# Reshaping a minibinder against a Ramlibacter STAS/SEC14 domain-containing protein

Target sequence, possibly one domain of the full protein: MRDTPFSRMAMATNIKVIHPRDFLRARPDGQIDLESSKHMLSELAAASAELEQLHVLIDIRNVTGRLGADELHELASALPSFGETFLSRTAVLCPRDRFDNARFFSLLAASHGFRQLRAFLTYEDAMEWLESPLDT

Starting binder: MSWTAEVRLQGLGGLEAQIERVRDANGNPAYLVRFRFRGEEYVLLVPAPTLREAIRRLKRFVRRQEQ

Predicted structure:
């Protein structure tokens, strides 16, 4: 089958970013605890009203301590209370010693319908996922 | 636990801003907002009670600069 100029040009177009998105990165610092984590997520969710088609990065590499399993369950169960904010792609950037903890949280979040929340070890991998083309 | 924020605003030409919660000279909550716009660096002390309001005021400031 022969391609016309229009058909060939349309097939040759390859754009990685189709819909520009606002971006919000939070960098908590200090000892993590459940109530301050809920407060931070609440503030990010409120801020999303000023943002369009939002992608979120929560960078916990400067955080000390960790949430226990019961606290992670409670935090994940709170996600619906923040509206639709975290249904958008949300990357959790964490140090290696918190990676299993962050992955466990991502599974809990998925069980509440938040299937676009993922844990990452490197900024480059997190941003690659956050900035990849919209799910097609 | 404290935290800072960084935002990219596509509606303002992809403007990126760093936002840190601070207190102003009178001890009231404010946000220190750093960004580049049209090749110039800006550091604004934005009086605001929340991150949401700080972003809203940042957007208003930049839009006024476009006029």
């Amino acid at each position: 089958m022969r391609d016309t100029p229009f058909s060939r040009m349309a097939m040759a177009t390859n754009i990685k970013v189709i819909h520009p998105r606002d971006f919000l990165r939070a960098r908590p610092d200090g000892q993590i605890d459940l109530e301050s984590s809920k407060h931070m997520l609440s503030e990010l969710a409120a801020a999303s009203a000023e943002l369009e088609q939002l992608h979120v990065l929560i960078d916990i590499r400067n955080v000390t301590g960790r949430l226990g399993a019961d606290e992670l369950h409670e935090l994940a169960s709170a996600l619906p209370s923040f509206g639709e904010t975290f249904l958008s792609r949300t990357a959790v950037l964490c140090p290696r010693d918190r990676f299993d903890n962050a992955r466990f949280f991502s599974l809990l979040a998925a069980s509440h319908g938040f299937r676009q929340l993922r844990a990452f070890l490197t900024y480059e991998d997190a941003m690659e996922w956050l900035e990849s083309p919209l799910d097609t | 636990m404290s935290w800072t924020a960084e935002v990219r605003l596509q509606g303002l030409g992809g403007l990126e801003a760093q936002i840190e919660r601070v207190r102003d000279a009178n001890g009231n909550p404010a946000y220190l907002v750093r960004f580049r716009f049209r090749g110039e660096e800006y550091v604004l002390l934005v009086p605001a009670p929340t991150l949401r309001e700080a972003i809203r005021r940042l957007k208003r400031f930049v839009r006024r600069q476009e006029q």

The binder's first strand pairs with a target strand through backbone hydrogen bonds to F23, R25, R27 and D29. Nearby, a target helix presents nonpolar M40, L44, A46 and A47 and acidic E43 and E50, and the binder's helix rests against one end of it.

All structures and outcomes here are computed, so each change in binding is a prediction rather than a measurement. Every trial is made from, and compared with, the best design so far, called the template.

## Trial 1: R to V at position 52

On the binder's helix, R52 lies against target A46, A47 and A49 and forms a salt bridge with E50. Replacing it with V is expected to hurt, so R stays.

V52 touches target A46, A47 and E50 but cannot form the salt bridge, and binder V7 loses contact with target L51. The missing charge pair may explain the cost, as may valine's poor fit to helices.

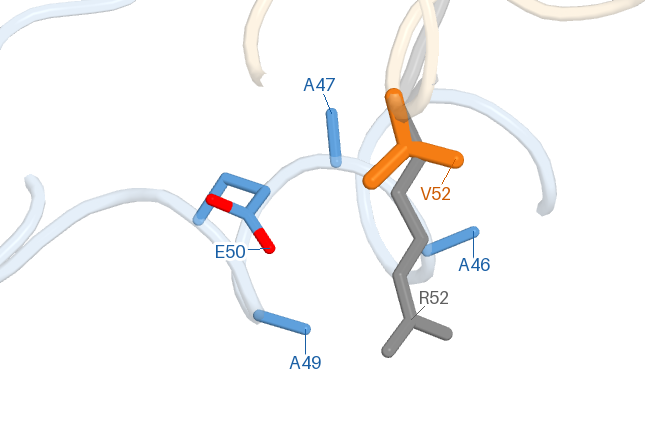
R to V at position 52, with the old side chain gray, the new one orange and target A46, A47, A49 and E50 blue. Throughout, dashed lines are the polar contacts of just the one model drawn; the discussion ignores those that don't recur across predictions.

## Trial 2: A to Y at position 5, Q to A at position 10, Q to E at position 18

Binder A5, on the first strand, only grazes target L24 and R25, as Q18 on the second strand does target R27. Binder loop residue Q10 touches target P20 and R21 and hydrogen bonds to R21 and D22. Together the replacements are expected to help, and all three enter the template.

Y5 packs against target L24, A26, E43 and L44 and hydrogen bonds to E43, while E18 forms a salt bridge with target R27. A10 still touches target R21 and keeps its backbone bond to D22. Binder W3 trades target A26, E43 and L44 for H39, and binder Y31 gains a hydrogen bond to target E43. Fuller packing and the new charge pair are plausible causes, but this trial cannot separate them.

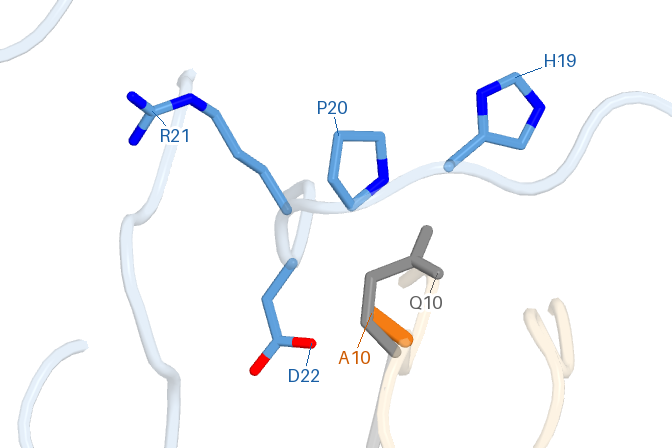
Q to A at position 10, beside target H19, P20, R21 and D22.

## Trial 3: L to F at position 9

Binder L9, in the loop after the first strand, hardly reaches target D22 and L51. An F here is expected to help and is carried forward.

F9 settles against target L51, although binder V7 and R52 lose their packing with target L24 and E50, respectively. The larger ring probably covers nonpolar surface that leucine could only brush.

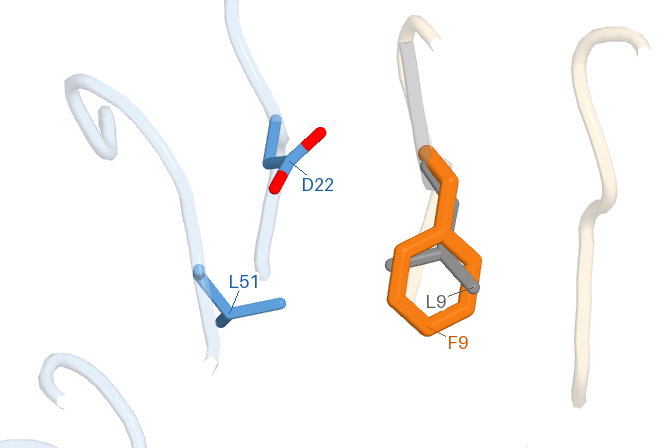
L to F at position 9, with target D22 and L51.

## Trial 4: E to R at position 6

On the binder's first strand, E6 pairs its backbone with target R25 and forms salt bridges with R25 and R27. Switching to R is expected to hurt, and the template keeps E.

The backbone bond survives, but R6 puts positive charge beside target R25, and binder E18 shifts its salt bridge from target R27 to R25. Exchanging attraction for repulsion is the likely problem.

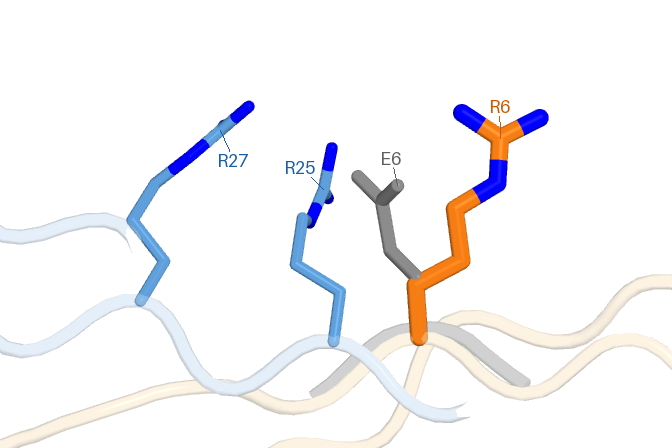
E to R at position 6, with target R25 and R27.

## Trial 5: E to Y at position 18

Binder E18 forms a salt bridge with target R27. The replacement with Y is expected to hurt and is dropped.

Y18 finds no lasting contact with the target. Because this replacement stands alone, it suggests that the acid at position 18 contributes in its own right.

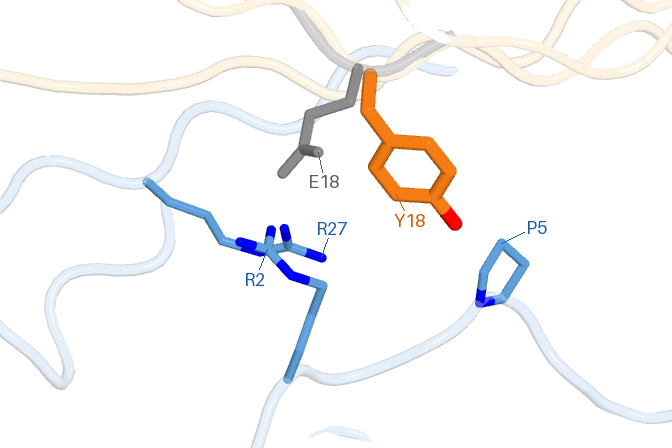
E to Y at position 18, with target R2, P5 and R27.

## Trial 6: F to Y at position 9, E to D at position 18, R to K at position 21

Binder F9 touches target L51, and binder E18 pairs with target R27. The binder's R21, on its second strand, just skims target H39 and E43. This combination is expected to hurt greatly, so the template stands.

The variant cannot be placed reliably on the target, leaving no contacts to explain the result. An added hydroxyl near nonpolar surface or a shorter acid could each matter, but no single replacement can be blamed.

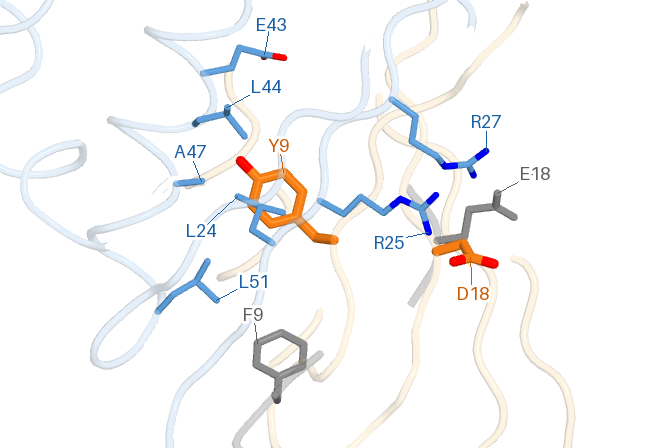
F to Y at position 9 and E to D at position 18, overlaid on the template's pose, with target residues including R25, R27 and L51.

## Trial 7: R to E at position 21

Binder R21 makes only glancing contact with target H39 and E43. Reversing its charge is expected to make little difference, and R remains.

E21 barely reaches target H39. Binder M1 trades target S36 for G30, and binder Y5 loses its contact with target L24 and its hydrogen bond to E43. Position 21 seems peripheral, and those particular Y5 contacts may be dispensable.

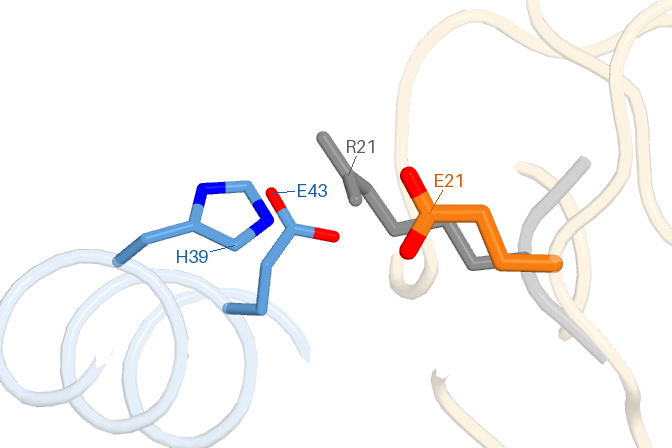
R to E at position 21, with target H39 and E43.

## Trial 8: R to M at position 52

In the current template, binder R52 touches target A46, A47 and A49. M is expected neither to help nor to hurt, so it is not adopted.

M52 retains target A46 and A47, and binder R21 gains a hydrogen bond to target H39. Unlike valine, methionine suits a helix and resembles arginine's long nonpolar stem, which may explain the tolerance. This template also has no salt bridge at position 52 to lose.

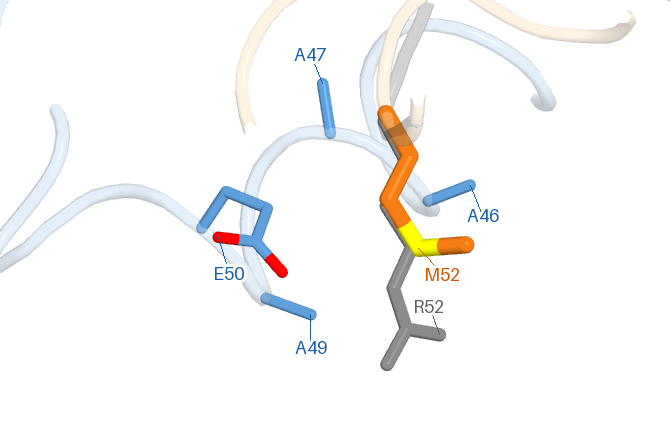
R to M at position 52, with target A46, A47, A49 and E50.

## Trial 9: Y to R at position 31

From the binder's third strand, Y31 hydrogen bonds to target E43. Little change is expected from R, and the template keeps Y.

R31 forms a salt bridge with the same glutamate, while binder Y5 loses contact with target L24. One polar partner for target E43 appears to serve about as well as the other.

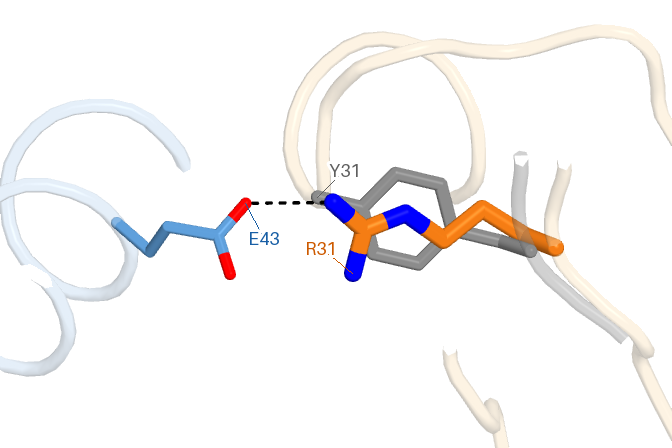
Y to R at position 31, with target E43.

## Trial 10: S to A at position 2, Y to L at position 5, A to F at position 10

Binder S2 pairs its backbone with target D29. Binder Y5 touches target L24, A26 and L44 and hydrogen bonds to E43, while binder A10 meets target R21 and D22. The set is expected to hurt badly and is discarded.

A2 and F10 keep their backbone bonds, with F10 now against target P20. L5 holds target A26 and L44 but loses L24 and the E43 bond, and the contacts of the binder's helix shift. Removing the tyrosine ring may contribute, though its effect is not isolated.

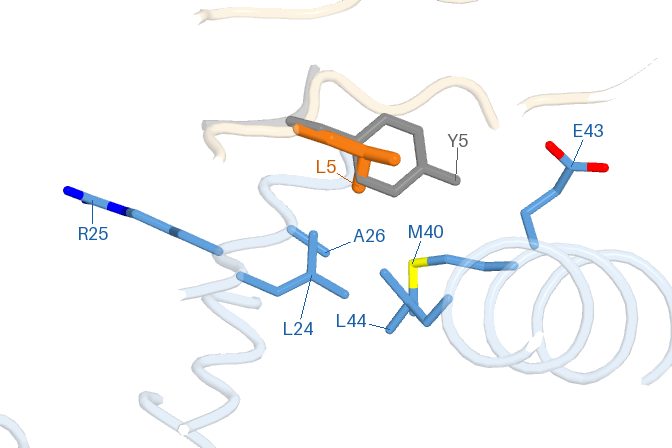
Y to L at position 5, with target L24, R25, A26, M40, E43 and L44.

## Trial 11: E to K at position 6

Binder E6 bridges to the positive charges of target R25 and R27. Putting K in its place is expected to hurt, so E stays.

K6 keeps the backbone bond but brings a like charge near target R25, and binder E18 again moves from target R27 to R25. Lysine and arginine behaving alike points to charge as the cause.

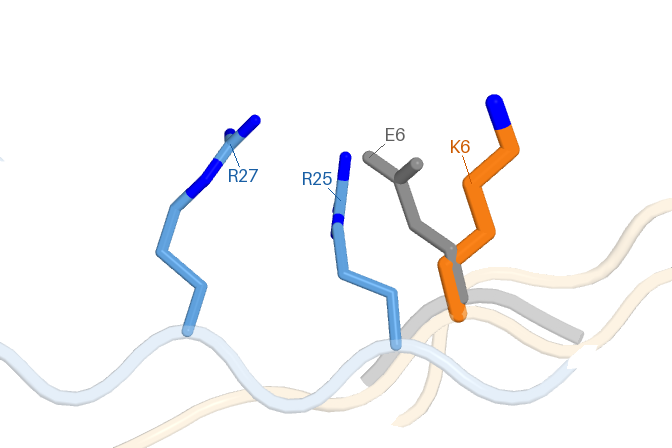
E to K at position 6, with target R25 and R27.

## Trial 12: Y to L at position 5, G to K at position 11, L to F at position 51

Binder Y5 contacts target L24, A26, E43 and L44, and binder loop residue G11 grazes target D22. The binder's own L51, on its helix, sits against target L24, E43 and A47, with a backbone hydrogen bond to E43. These replacements are expected to hurt severely, and none is kept.

No dependable bound arrangement emerges, so contacts cannot supply a reason. Positions 5 and 51 share target L24 and E43, and reshaping both might spoil their joint fit.

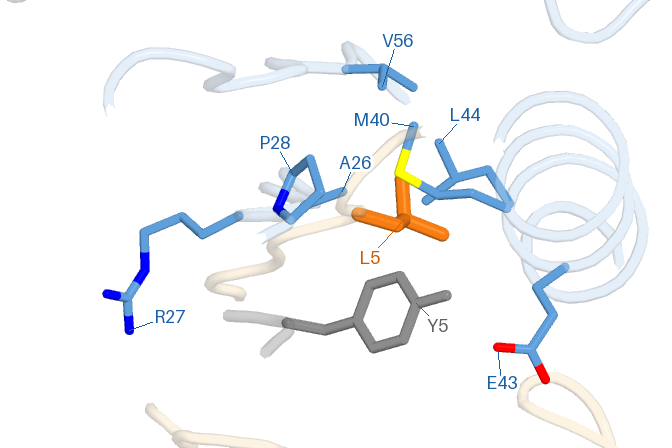
Y to L at position 5, overlaid on the template's pose, with target residues including A26, M40, E43 and L44.

## Trial 13: S to A at position 2, Y to L at position 5, A to K at position 10

Binder S2 and A10 bond through their backbones to target D29 and D22, while binder Y5 spans the target's strand and helix. The three changes are expected to hurt a great deal, leaving the template as it is.

Both backbone bonds persist, and K10 adds a hydrogen bond to the backbone of target P20. However, L5 touches only target A26, and binder L51 loses its bond to target E43. Every variant containing L5 fares far worse, which makes it a suspect, although it always comes with other replacements.

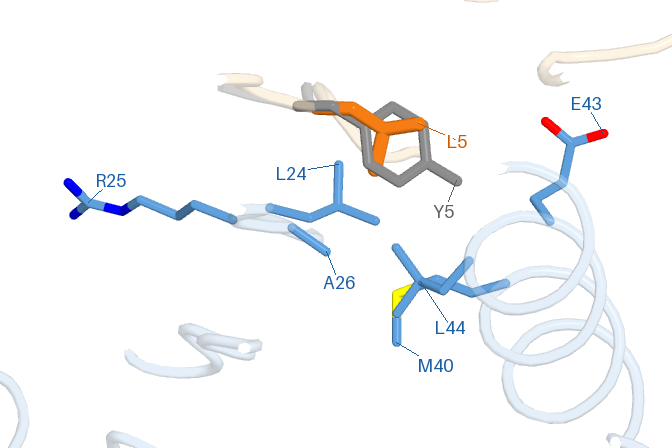
Y to L at position 5, among target L24, R25, A26, M40, E43 and L44.

## Trial 14: M to F at position 1, E to F at position 18, Y to F at position 31

At the binder's N terminus, M1 rests on target P28, I32 and S36. Binder E18 and Y31 make polar contacts with target R27 and E43, respectively. Placing F at all three positions is expected to hurt, and the variant is set aside.

F1 spreads onto target D29, G30 and Q31 as well, but F18 has no stable partner and F31 scarcely meets target E43. The extra packing probably fails to repay the lost salt bridge and hydrogen bond.

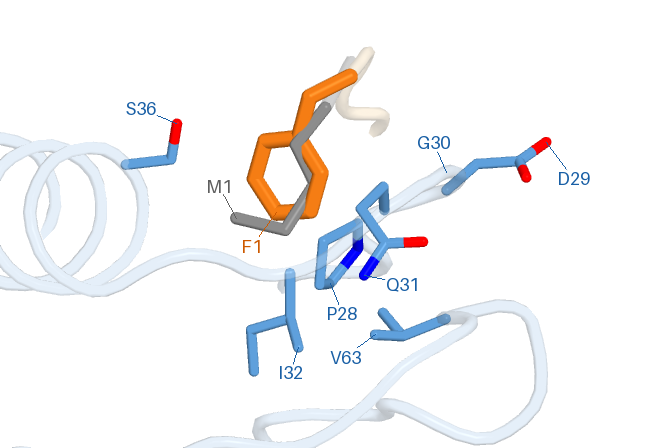
M to F at position 1, with target P28, D29, G30, Q31, I32, S36 and V63.

## Trial 15: W to F at position 3

Binder W3, on the first strand, lies against target P28, H39 and M40. The change to F is expected to help, and it joins the template.

F3 touches the same residues, while binder Y5 loses target L24 and its hydrogen bond to E43. The contacts do not explain the gain, though the smaller ring may fit more comfortably.

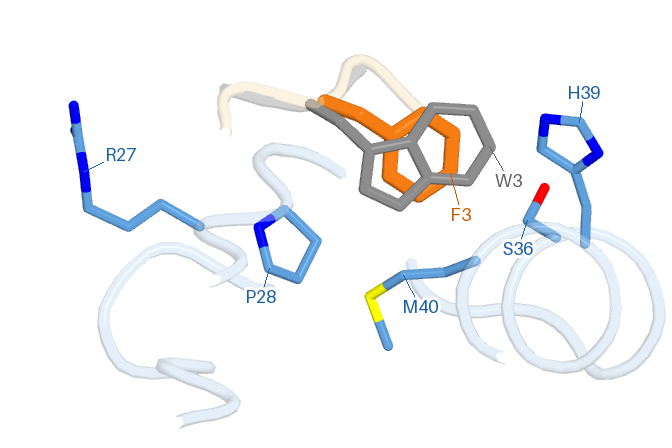
W to F at position 3, with target R27, P28, S36, H39 and M40.

## Trial 16: R to N at position 21

In this template, binder R21 forms a salt bridge with target E43. With N, binding is expected to stay about the same, so R is retained.

N21 makes no persistent target contact. As with E here, the tolerance suggests that this position adds little, perhaps because water competes for the charges.

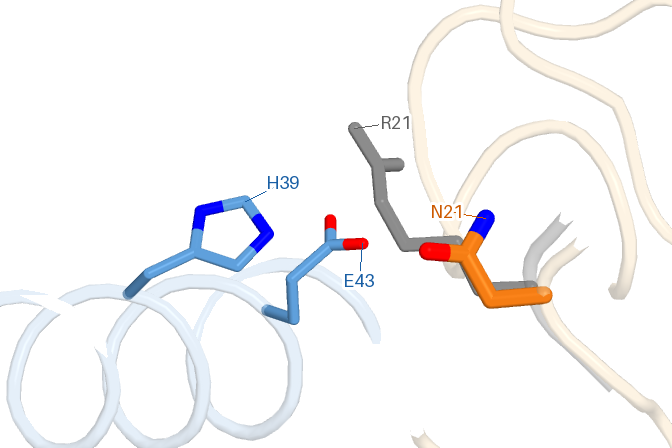
R to N at position 21, with target H39 and E43.

## The resulting design

The best design overall: MSFTYEVRFAGLGGLEAEIERVRDANGNPAYLVRFRFRGEEYVLLVPAPTLREAIRRLKRFVRRQEQ

It carries W to F at position 3, A to Y at position 5, L to F at position 9, Q to A at position 10 and Q to E at position 18. Together these are expected to help greatly relative to the start, and the interface is predicted with confidence.

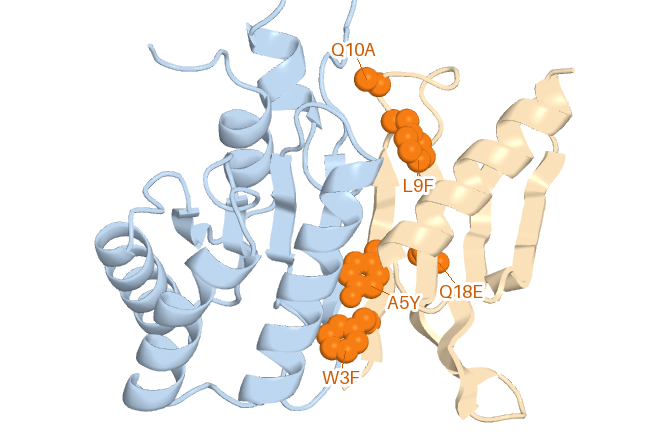
The whole final complex, with the target pale blue, the binder pale orange and side chains that differ from the start as orange spheres.

## What this target wants from a binder

The predictions favor a binder strand whose backbone at positions 2, 4, 6 and 8 pairs with the target's strand. Along it they favor aromatic side chains: F3 against target P28, H39 and M40, F9 against target L51, and probably Y5 against target A26 and L44, although position 5 is never varied alone.

They also favor glutamates at binder positions 6 and 18, facing the target's R25 and R27. On the binder's helix, L51 packs near target A47, and position 52 suits a long side chain such as R or M. Salt bridges from binder R8 to target E131 and from binder K59 to target E50 appear in both the starting and final designs but are untested. Binder position 21 is tolerant, and position 31 accepts Y or R as a partner for target E43.

The predictions disfavor positive charge at binder position 6, an aromatic ring in place of the acid at 18, valine at 52, and every tested combination with leucine at 5.